Biochemist: The target is a type II toxin-antitoxin system toxin of the RelE/ParE family, from the Parcubacteria group, and the binder is a nanobody. Two sequences set the scene.
Target: MYTIKIHQAVKKTLLKYPIQVRRDFEKVVEAFRQNPFTPYIKIKKLEKPLIGYRYKMHPYRIAYTVNTETKTVYIYDFFHRGRGYR
Starting nanobody: QVQLVETGGGLVQAGGSLRLSCAASGNIFYINAMGWFRQAPGKQRELVAAINIINNTDYADSVKGRFTISRDNTKGSVYLQMNSLKPEDTAVYYCAAKEHLLSSGGRTYWGRGTQVTVSS

Computed backbone of the complex, before any changes:
């Protein structure tokens, strides 16, 4: 099982969204505990110099890193796909 | 638009050190990650080191333990400390900056590059 760490900025962002968005995000977190590499259709490796992977939780995106040696997923960004600005 | 200017390249003996600097200017608010790539003649451009907005780092295996990337968040600057240099580190080093990931992957900006030459 993978340990999931979530950056504070992501936690703050999630509090601003409707409850259903947070529930959907929690489903993704649980899926990552089991296997952070599936389903492949929702996951892309980020183009360098970006670091890690992107998970598609339509219409949102989750940016994260995976350390397979420590079995840790670090979720560091969460954003709407149509809003690239912070 | 984002402009990137590299400094710090030059000629150095094997075993020596260099420190590269990259200054970013313009509309840098949307930059999520910065890094250094290098390209030797006849070879493909390769990532050397990257750093993101929360200071996660990524290094090419060939430079781990010898190179250190760092970031000055207040200036939009990125640095590469290169220690224990080898002749195979000889290349043009490019600073790169990439915008926050959108549907299409965001825009990447490139500097003009700075030559690093390591003599034996």
């Amino acid at each position: 099982m993978y340990t999931i760490k979530i950056h504070q900025a992501v936690k703050k962002t999630l509090l601003k969204y409707p409850i259903q968005v947070r529930r959907d995000f929690e489903k993704v977190v649980e899926a990552f505990r089991q296997n952070p590499f599936t389903p492949y259709i929702k996951i892309k490796k980020l183009e360098k110099p970006l670091i890690g992977y992107r998970y598609k939780m339509h219409p949102y995106r989750i940016a994260y890193t995976v350390n397979t040696e420590t079995k840790t997923v670090y979720i560091y960004d969460f954003f709407h796909r149509g809003r690239g600005y912070r | 638009q984002v402009q990137l200017v590299e400094t710090g390249g030059g000629l150095v003996q094997a075993g020596g050190s260099l420190r590269l600097s990259c200054a970013a200017s313009g509309n840098i608010f949307y930059i999520n990650a910065m890094g250094w790539f290098r390209q030797a003649p006849g070879k493909q451009r390769e990532l050397v080191a990257a750093i993101n907005i929360i200071n996660n780092t990524d290094y090419a295996d060939s430079v781990k333990g010898r190179f250190t990337i760092s970031r000055d968040n207040t200036k939009g600057s990125v640095y590469l400390q290169m220690n224990s240099l080898k002749p195979e580190d000889t290349a043009v080093y490019y600073c790169a900056a990439k915008e926050h990931l959108l549907s299409s992957g965001g825009r990447t900006y490139w500097g003009r590059g700075t030559q690093v030459t390591v003599s034996s």
Residues are numbered sequentially along each chain, so the nanobody numbers follow no antibody scheme. Where does the starting design sit?

Structural biologist: Everything here, the structures as well as the verdicts on binding, comes from computation; nothing has been measured in an assay. In the starting model, the nanobody covers a target loop running from Leu46 to Ile51, the neighboring strand residues Tyr74, Tyr76, Asp77 and Phe79, and parts of the loops holding His7, Arg83 and Arg86. CDR1 and CDR2 lie largely over Pro49, Leu50 and Ile51, while CDR3 reaches both that loop and Phe79. The nanobody's Asp58 forms a salt bridge with the target's Lys48, and its Lys98 forms one with the target's Glu47.

Biochemist: Start in CDR1 with Phe29Glu. The phenylalanine packs against the target's Arg86. Is the mutant predicted to out-bind the current lead, which for now is the starting design?

Structural biologist: No, it ties in the predictions, so the starting design stays the current lead. Glu29 holds no steady contact with the target. Elsewhere, the binder's Asn32 picks up Tyr76 and its His100 picks up Asp77, which may offset the lost aromatic contact.

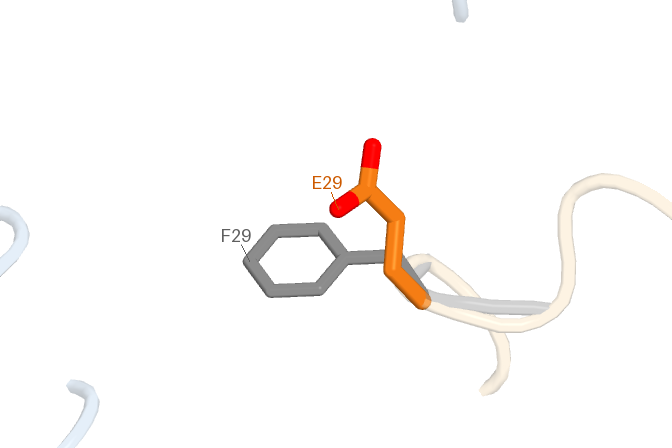
Phe29Glu in close-up, with the old side chain in gray, the new one in orange and target residues in blue, though none lies close enough to be drawn here. Each close-up shows one of several predicted models, with close polar atoms joined by dashes; the text follows the consensus of the predictions, so the two can differ.

Biochemist: Next is a triple mutant, Ala50Trp + Ile53Asp + Ala96Lys. Ala50 in CDR2 packs on the target's Pro49 and Ile51, Ile53 only grazes Arg86, and Ala96 in CDR3 just reaches Pro49. Is predicted binding increased, decreased or unchanged?

Structural biologist: Decreased, by a large margin, and the current lead is kept. The model gives no trustworthy placement of this mutant, so its new contacts can't be read. A bulky aromatic and two new charges enter a largely nonpolar patch, which may be poorly tolerated, but the three mutations can't be told apart here.

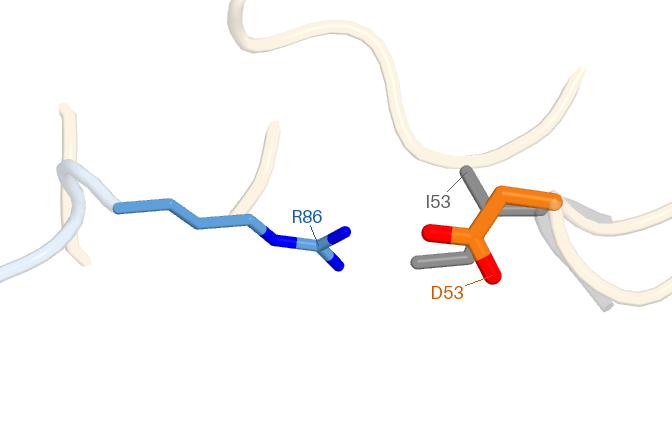
Ile53Asp from the triple mutant, laid onto the earlier design's pose, with the target's Arg86.

Biochemist: Now Ala33Ile alone, in CDR1. The alanine sits against the target's Pro49 and Leu50. Does a larger nonpolar side chain undermine what the current lead is predicted to do well?

Structural biologist: Yes, it undermines it badly in the predictions, and the alanine stays. Again there is no reliable pose to inspect. The chemistry remains nonpolar, so size is the likelier problem: isoleucine may be too big for the space this design leaves there.

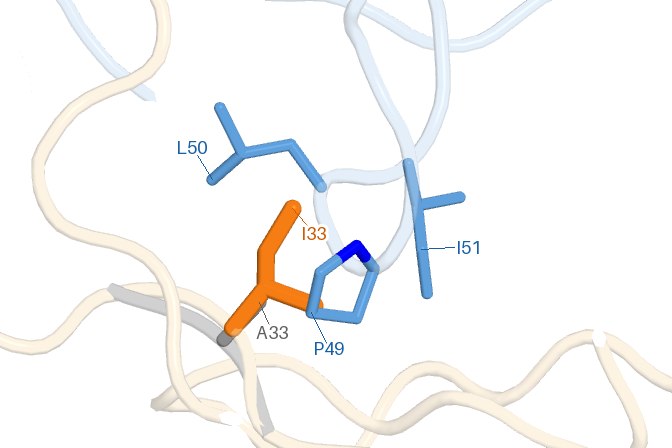
Ala33Ile laid onto the earlier design's pose, with the target's Pro49, Leu50 and Ile51.

Biochemist: Lys98Leu, in CDR3. The lysine packs on Pro49 and Leu50 and pairs with the target's Glu47. Would you call the mutant a predicted gain or a loss?

Structural biologist: Seemingly a loss, and a large one, so Lys98 remains in the current lead. The mutant's pose is too uncertain to list contacts. Leucine is nonpolar but carries no charge, so it can't replace the salt bridge to Glu47, and that is a plausible reason for the drop.

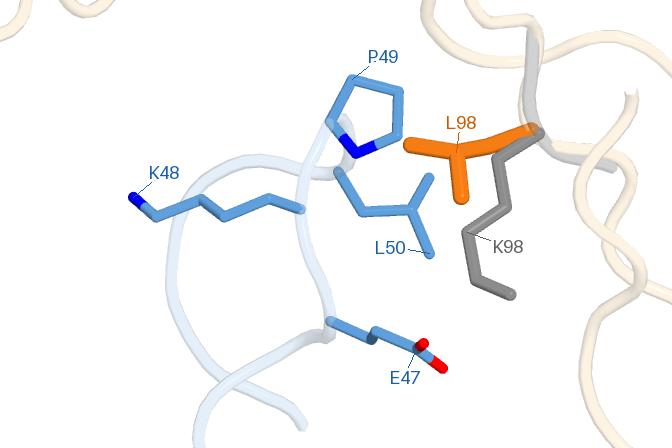
Lys98Leu laid onto the earlier design's pose, with the target's Glu47, Lys48, Pro49 and Leu50.

Biochemist: Two residues along is His100Trp. The histidine packs on the target's Phe79. How is the mutant predicted to compare with the current lead?

Structural biologist: It is predicted to bind worse, a plain loss, and His100 is retained. No dependable contacts can be assigned to Trp100. Tryptophan is aromatic too, but considerably larger, and the added bulk may not fit beside Phe79.

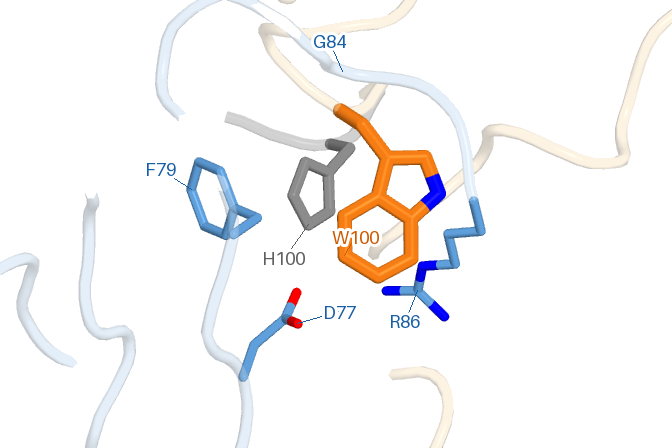
His100Trp laid onto the earlier design's pose, with the target's Asp77, Phe79, Gly84 and Arg86.

Biochemist: Ser103Pro, also in CDR3, replaces a serine that has only a glancing contact with the target's Arg81. What is the impact on predicted binding strength?

Structural biologist: Predicted binding strength decreases, plainly, and the mutation is dropped. Pro103 still has only slight contact, now with Arg81 and Gly82. The contacts therefore don't explain the loss; proline's rigidity within the loop is one possibility.

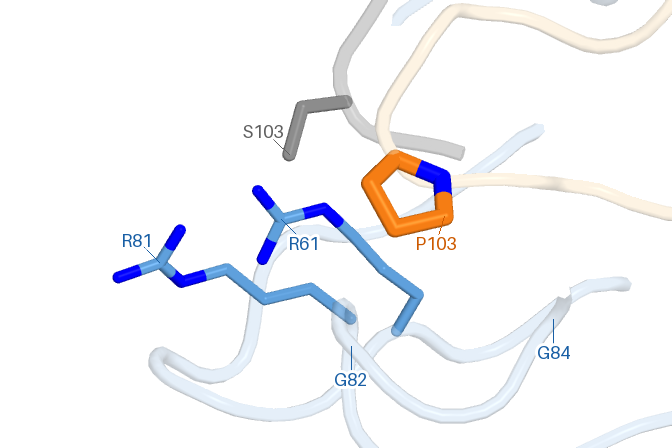
Ser103Pro, with the target's Arg61, Arg81, Gly82 and Gly84.

Biochemist: Back in CDR2, take Ile54Pro + Thr57Ile + Asp58Gly. Ile54 packs on His7, Tyr74 and Tyr76, Thr57 brushes Ile51, and Asp58 packs on Ile51 and forms the salt bridge with Lys48. Can this mutant out-bind the current lead in the predictions?

Structural biologist: No, it is predicted to fall far short, and the starting design is still the current lead. The complex can't be modeled with confidence. Removing Asp58 gives up a charge opposite Lys48, which may contribute, though the other two mutations could matter just as much.

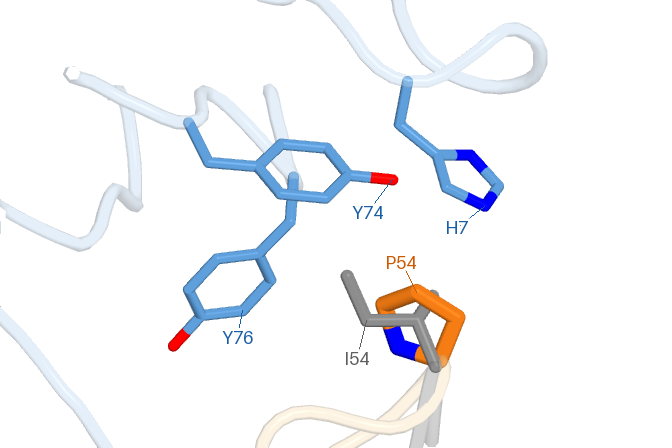
Ile54Pro from the triple mutant, laid onto the earlier design's pose, with the target's His7, Tyr74 and Tyr76.

Biochemist: Asn52Asp + His100Gly + Ser103Gln spans CDR2 and CDR3. Asn52 packs on the target's Ile51, His100 on Phe79, and Ser103 hardly meets Arg81. How would you classify the effect on predicted binding?

Structural biologist: Increased, plainly, so this triple mutant becomes the current lead. Asp52 keeps Ile51 and adds packing and a hydrogen bond with Thr65. Gln103 packs on Gly84 and hydrogen-bonds to the backbone of Gly82 and Gly84, while Gly100 has only faint contact with Tyr76 and Asp77.

The whole pose also shifts. Phe29 now packs on His7 and its backbone hydrogen-bonds there, and Asn32 gains Tyr76 but loses its hydrogen bond to Asp77. Ala33 lets go of Pro49, and Ile54 of His7. The new polar contacts may help, but the gain belongs to the set, not to any one mutation.

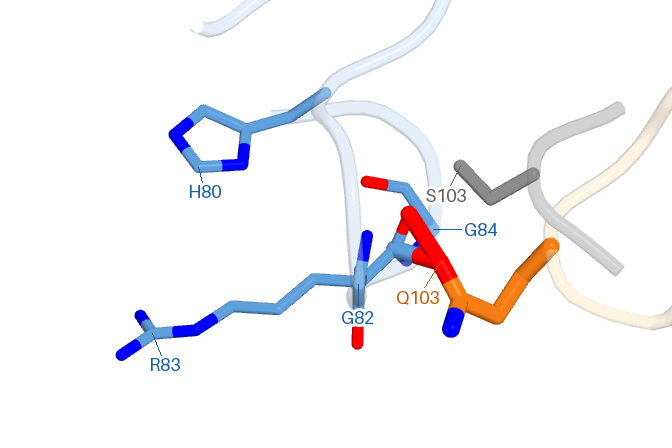
Ser103Gln from the triple mutant, with the old binder laid onto the new pose and the target's His80, Gly82, Arg83 and Gly84.

Biochemist: On that new lead, consider Asn32Ile in CDR1. The asparagine now packs on the target's Tyr76. Does the mutation undermine what the lead is predicted to do well?

Structural biologist: No, it builds on it, with a plain predicted gain, and Ile32 is carried forward. It keeps Tyr76 and adds packing on Leu50, while the binder's Leu102 gains Asp77. A nonpolar side chain probably suits these neighbors better than a polar amide.

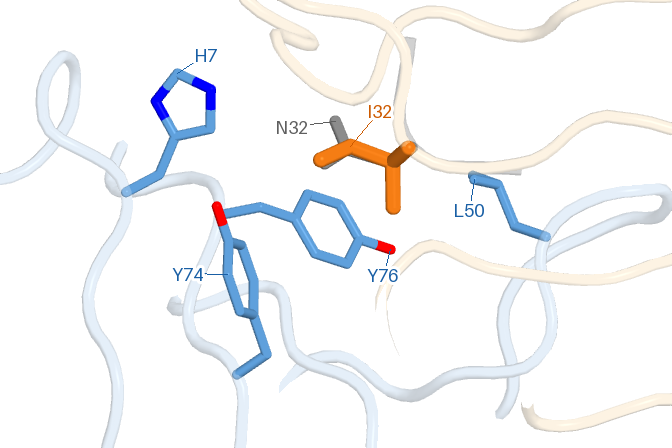
Asn32Ile, with the target's His7, Leu50, Tyr74 and Tyr76.

Biochemist: Position 33 comes up again, this time as Ala33Val. In the current lead, Ala33 packs on Leu50 alone. Is this a predicted gain or a loss?

Structural biologist: Seemingly a gain, and a plain one, so Val33 joins the current lead. It packs on both Pro49 and Leu50, although Ile32 loses Leu50 and Ala50 loses Pro49. Valine adds nonpolar surface while staying smaller than the isoleucine that failed here. The pose has shifted since that trial, however, so the two results aren't a clean comparison of size.

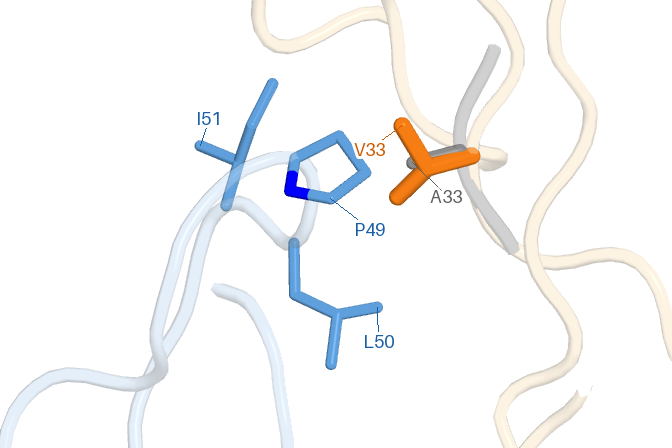
Ala33Val, with the target's Pro49, Leu50 and Ile51.

Biochemist: Then Ala50Ile, in CDR2. The alanine now makes only light contact with the target's Pro49 and Ile51. How is the mutant predicted to compare with the current lead?

Structural biologist: It is predicted to bind better, again plainly, and it becomes the current lead. Ile50 packs firmly on Pro49 and Ile51, and Phe29 gains Ala9. In exchange, the framework residue Phe37 loses Pro49 and Asp58 loses its packing on Ile51. The larger nonpolar side chain likely fills the contact that alanine left thin.

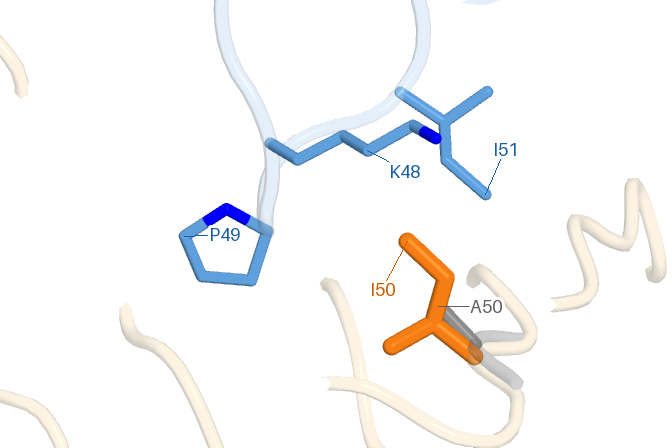
Ala50Ile, with the target's Lys48, Pro49 and Ile51.

Biochemist: Tyr30Gly strips a side chain from CDR1. The tyrosine packs on the target's Ala9. What happens to predicted binding strength?

Structural biologist: Predicted binding strength decreases, plainly, so Tyr30 stays. Gly30 only skims His7, Phe29 loses Ala9, and Val33 loses Pro49. Glycine has no side chain to replace the aromatic surface, which is the probable reason.

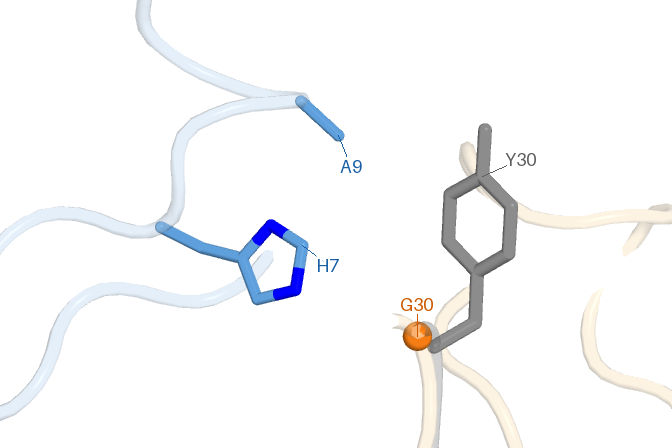
Tyr30Gly, with the target's His7 and Ala9.

Biochemist: Ile50Leu swaps one nonpolar residue for another of the same size. Ile50 packs on Pro49 and Ile51. Is the mutant predicted to out-bind the current lead?

Structural biologist: No, it ties in the predictions, and Ile50 is kept. Leu50 of the binder packs on the target's Lys48 and Pro49 instead, and Asn56 loses Ile51. Similar size and greasiness probably let either residue serve.

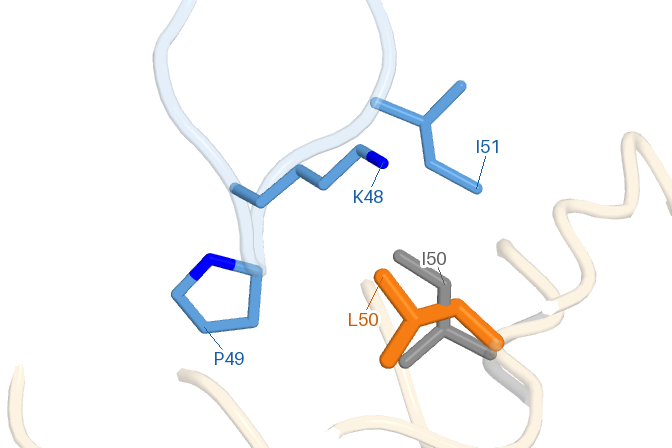
Ile50Leu, with the target's Lys48, Pro49 and Ile51.

Biochemist: Ile53Tyr, also in CDR2, puts an aromatic where isoleucine packs on the target's Tyr74. Is predicted binding increased, decreased or unchanged?

Structural biologist: Decreased, by a large margin, and Ile53 remains. Tyr53 still packs on Tyr74, so the direct contact survives. Around it, Val33 loses Pro49, Asp52 loses Ile51, and Leu102 trades Phe79 for Ala9 and Val10, while Leu101 gains a backbone hydrogen bond to Asp77. The larger side chain may disturb its surroundings, but the contacts don't fully account for so big a drop.

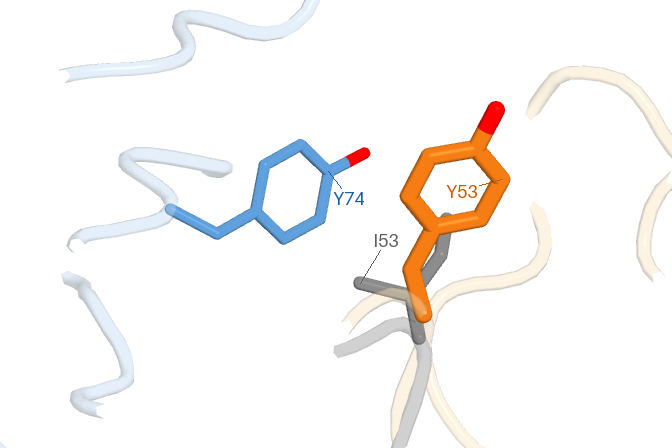
Ile53Tyr, with the target's Tyr74.

Biochemist: Asn55His is next to that site. The asparagine barely meets the target's Asn67. Does the mutation undermine the current lead's predicted strengths?

Structural biologist: No, it keeps pace in the predictions, and the current lead is unchanged. His55 has the same faint contact with Asn67. A side chain that does so little at the interface probably has little influence when replaced by another polar one.

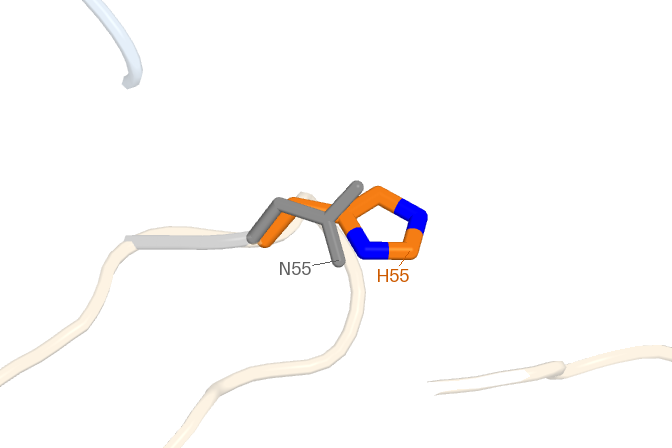
Asn55His, with no target residue close enough to be drawn.

Biochemist: Return to position 30 with Tyr30Lys. The tyrosine still packs on Ala9, and lysine offers length and a positive charge. Is that a predicted gain or a loss?

Structural biologist: Seemingly a loss, a plain one, so the tyrosine is retained. Lys30 merely touches His7, and Leu102 loses Phe79. As with glycine, the aromatic contact with Ala9 disappears, and lysine's length doesn't appear to make up for it.

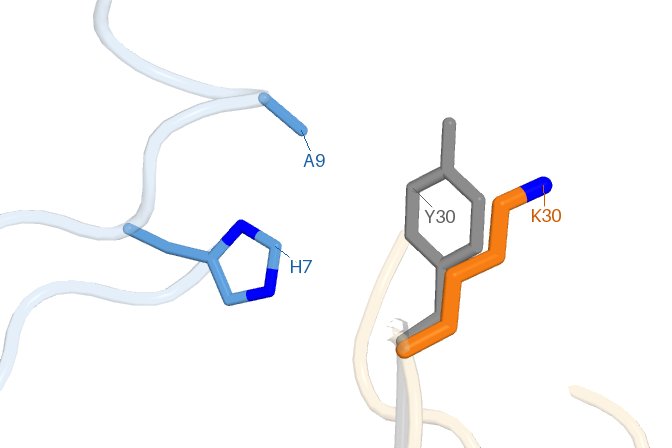
Tyr30Lys, with the target's His7 and Ala9.

Biochemist: Lys98Pro tests the CDR3 lysine again. In the current lead it packs on Pro49 and Leu50. How is the mutant predicted to compare?

Structural biologist: It is predicted to bind far worse, and Lys98 stays. Pro98 keeps Pro49 but not Leu50. Phe29 loses Ala9, and Val33 loses both Pro49 and Leu50. Proline, like leucine before it, lacks lysine's positive charge, and it is shorter as well; either could contribute.

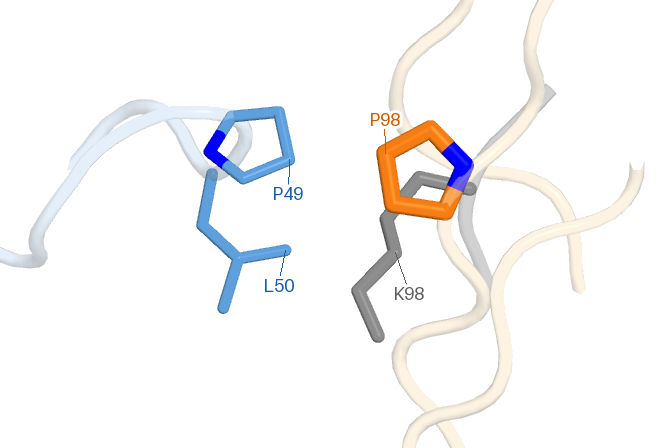
Lys98Pro, with the target's Pro49 and Leu50.

Biochemist: Another triple mutant is Asp52Trp + Leu101Phe + Ser104Pro. Asp52 packs on Ile51 and Thr65 and hydrogen-bonds to Thr65, while Leu101 and Ser104 lie at the margins of Asp77 and Arg86. What is the impact on predicted binding strength?

Structural biologist: Predicted binding strength decreases sharply, and all three mutations are set aside. There is no dependable pose to read. Tryptophan can't supply aspartate's negative charge and adds much bulk, which may matter, but the blame can't be divided among the three.

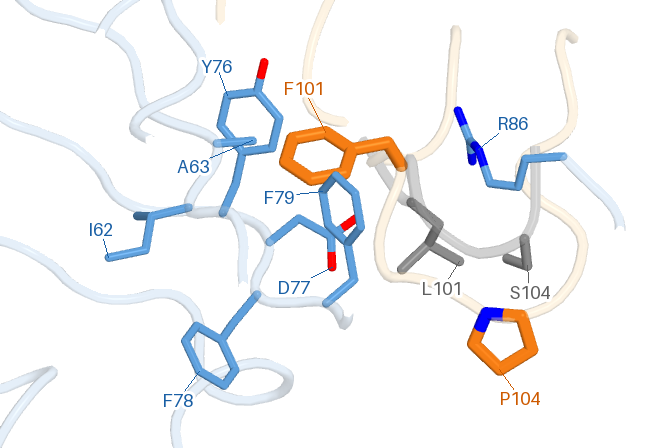
Leu101Phe and Ser104Pro from the triple mutant, laid onto the earlier design's pose, with the target's Ile62, Ala63, Tyr76, Asp77, Phe78, Phe79 and Arg86.

Biochemist: Ile32Ser puts a small polar residue back in CDR1, where isoleucine packs on Tyr76. Can it out-bind the current lead in the predictions?

Structural biologist: No, it is predicted to fall far short, and Ile32 stays. Ser32 still touches Tyr76, and the only listed loss is Asn56's packing on Ile51. Serine offers less nonpolar surface, a likely factor, though the contacts alone don't explain the size of the drop.

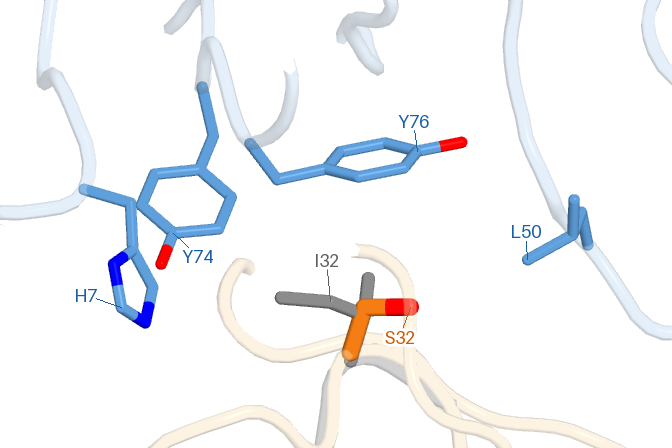
Ile32Ser, with the target's His7, Leu50, Tyr74 and Tyr76.

Biochemist: Which design comes out best overall?

Structural biologist: The one carrying Asn32Ile, Ala33Val, Ala50Ile, Asn52Asp, His100Gly and Ser103Gln. It is predicted to bind far better than the starting design, and its interface is modeled with confidence.
Best design: QVQLVETGGGLVQAGGSLRLSCAASGNIFYIIVMGWFRQAPGKQRELVAIIDIINNTDYADSVKGRFTISRDNTKGSVYLQMNSLKPEDTAVYYCAAKEGLLQSGGRTYWGRGTQVTVSS

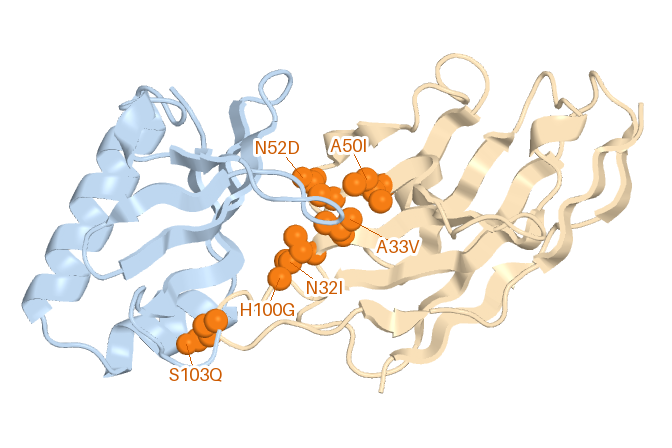
The whole final complex, with the target in pale blue, the binder in pale orange, and the side chains that differ from the start as orange spheres.

Biochemist: So what does this target want from a binder?

Structural biologist: The predictions favor a snug nonpolar surface over the target's Pro49, Leu50 and Ile51, framed by a few well-placed polar groups. At position 50, isoleucine or leucine serves equally well. At 33, valine is favored, and isoleucine failed, though in an earlier pose. Position 32 favors isoleucine over asparagine or serine, beside Tyr76. Position 30 wants its tyrosine against Ala9, and position 53 its isoleucine against Tyr74.

Lys98 looks hard to replace, since leucine and proline both cost a great deal. Asp52, bonded to Thr65, and Gln103 belong to a favorable set, but their separate shares are unknown; in the final model, Gln103 bonds through its backbone to Asp77. Ile54, packed along Thr65 to Tyr74, and Asp58, paired with Lys48, are sensible to keep, though they were altered only together. Position 55 tolerates a polar swap.

What the predictions advise against is oversized side chains in the tight spots, proline at 98 or 103, and the loss of nonpolar surface at 30 or 32.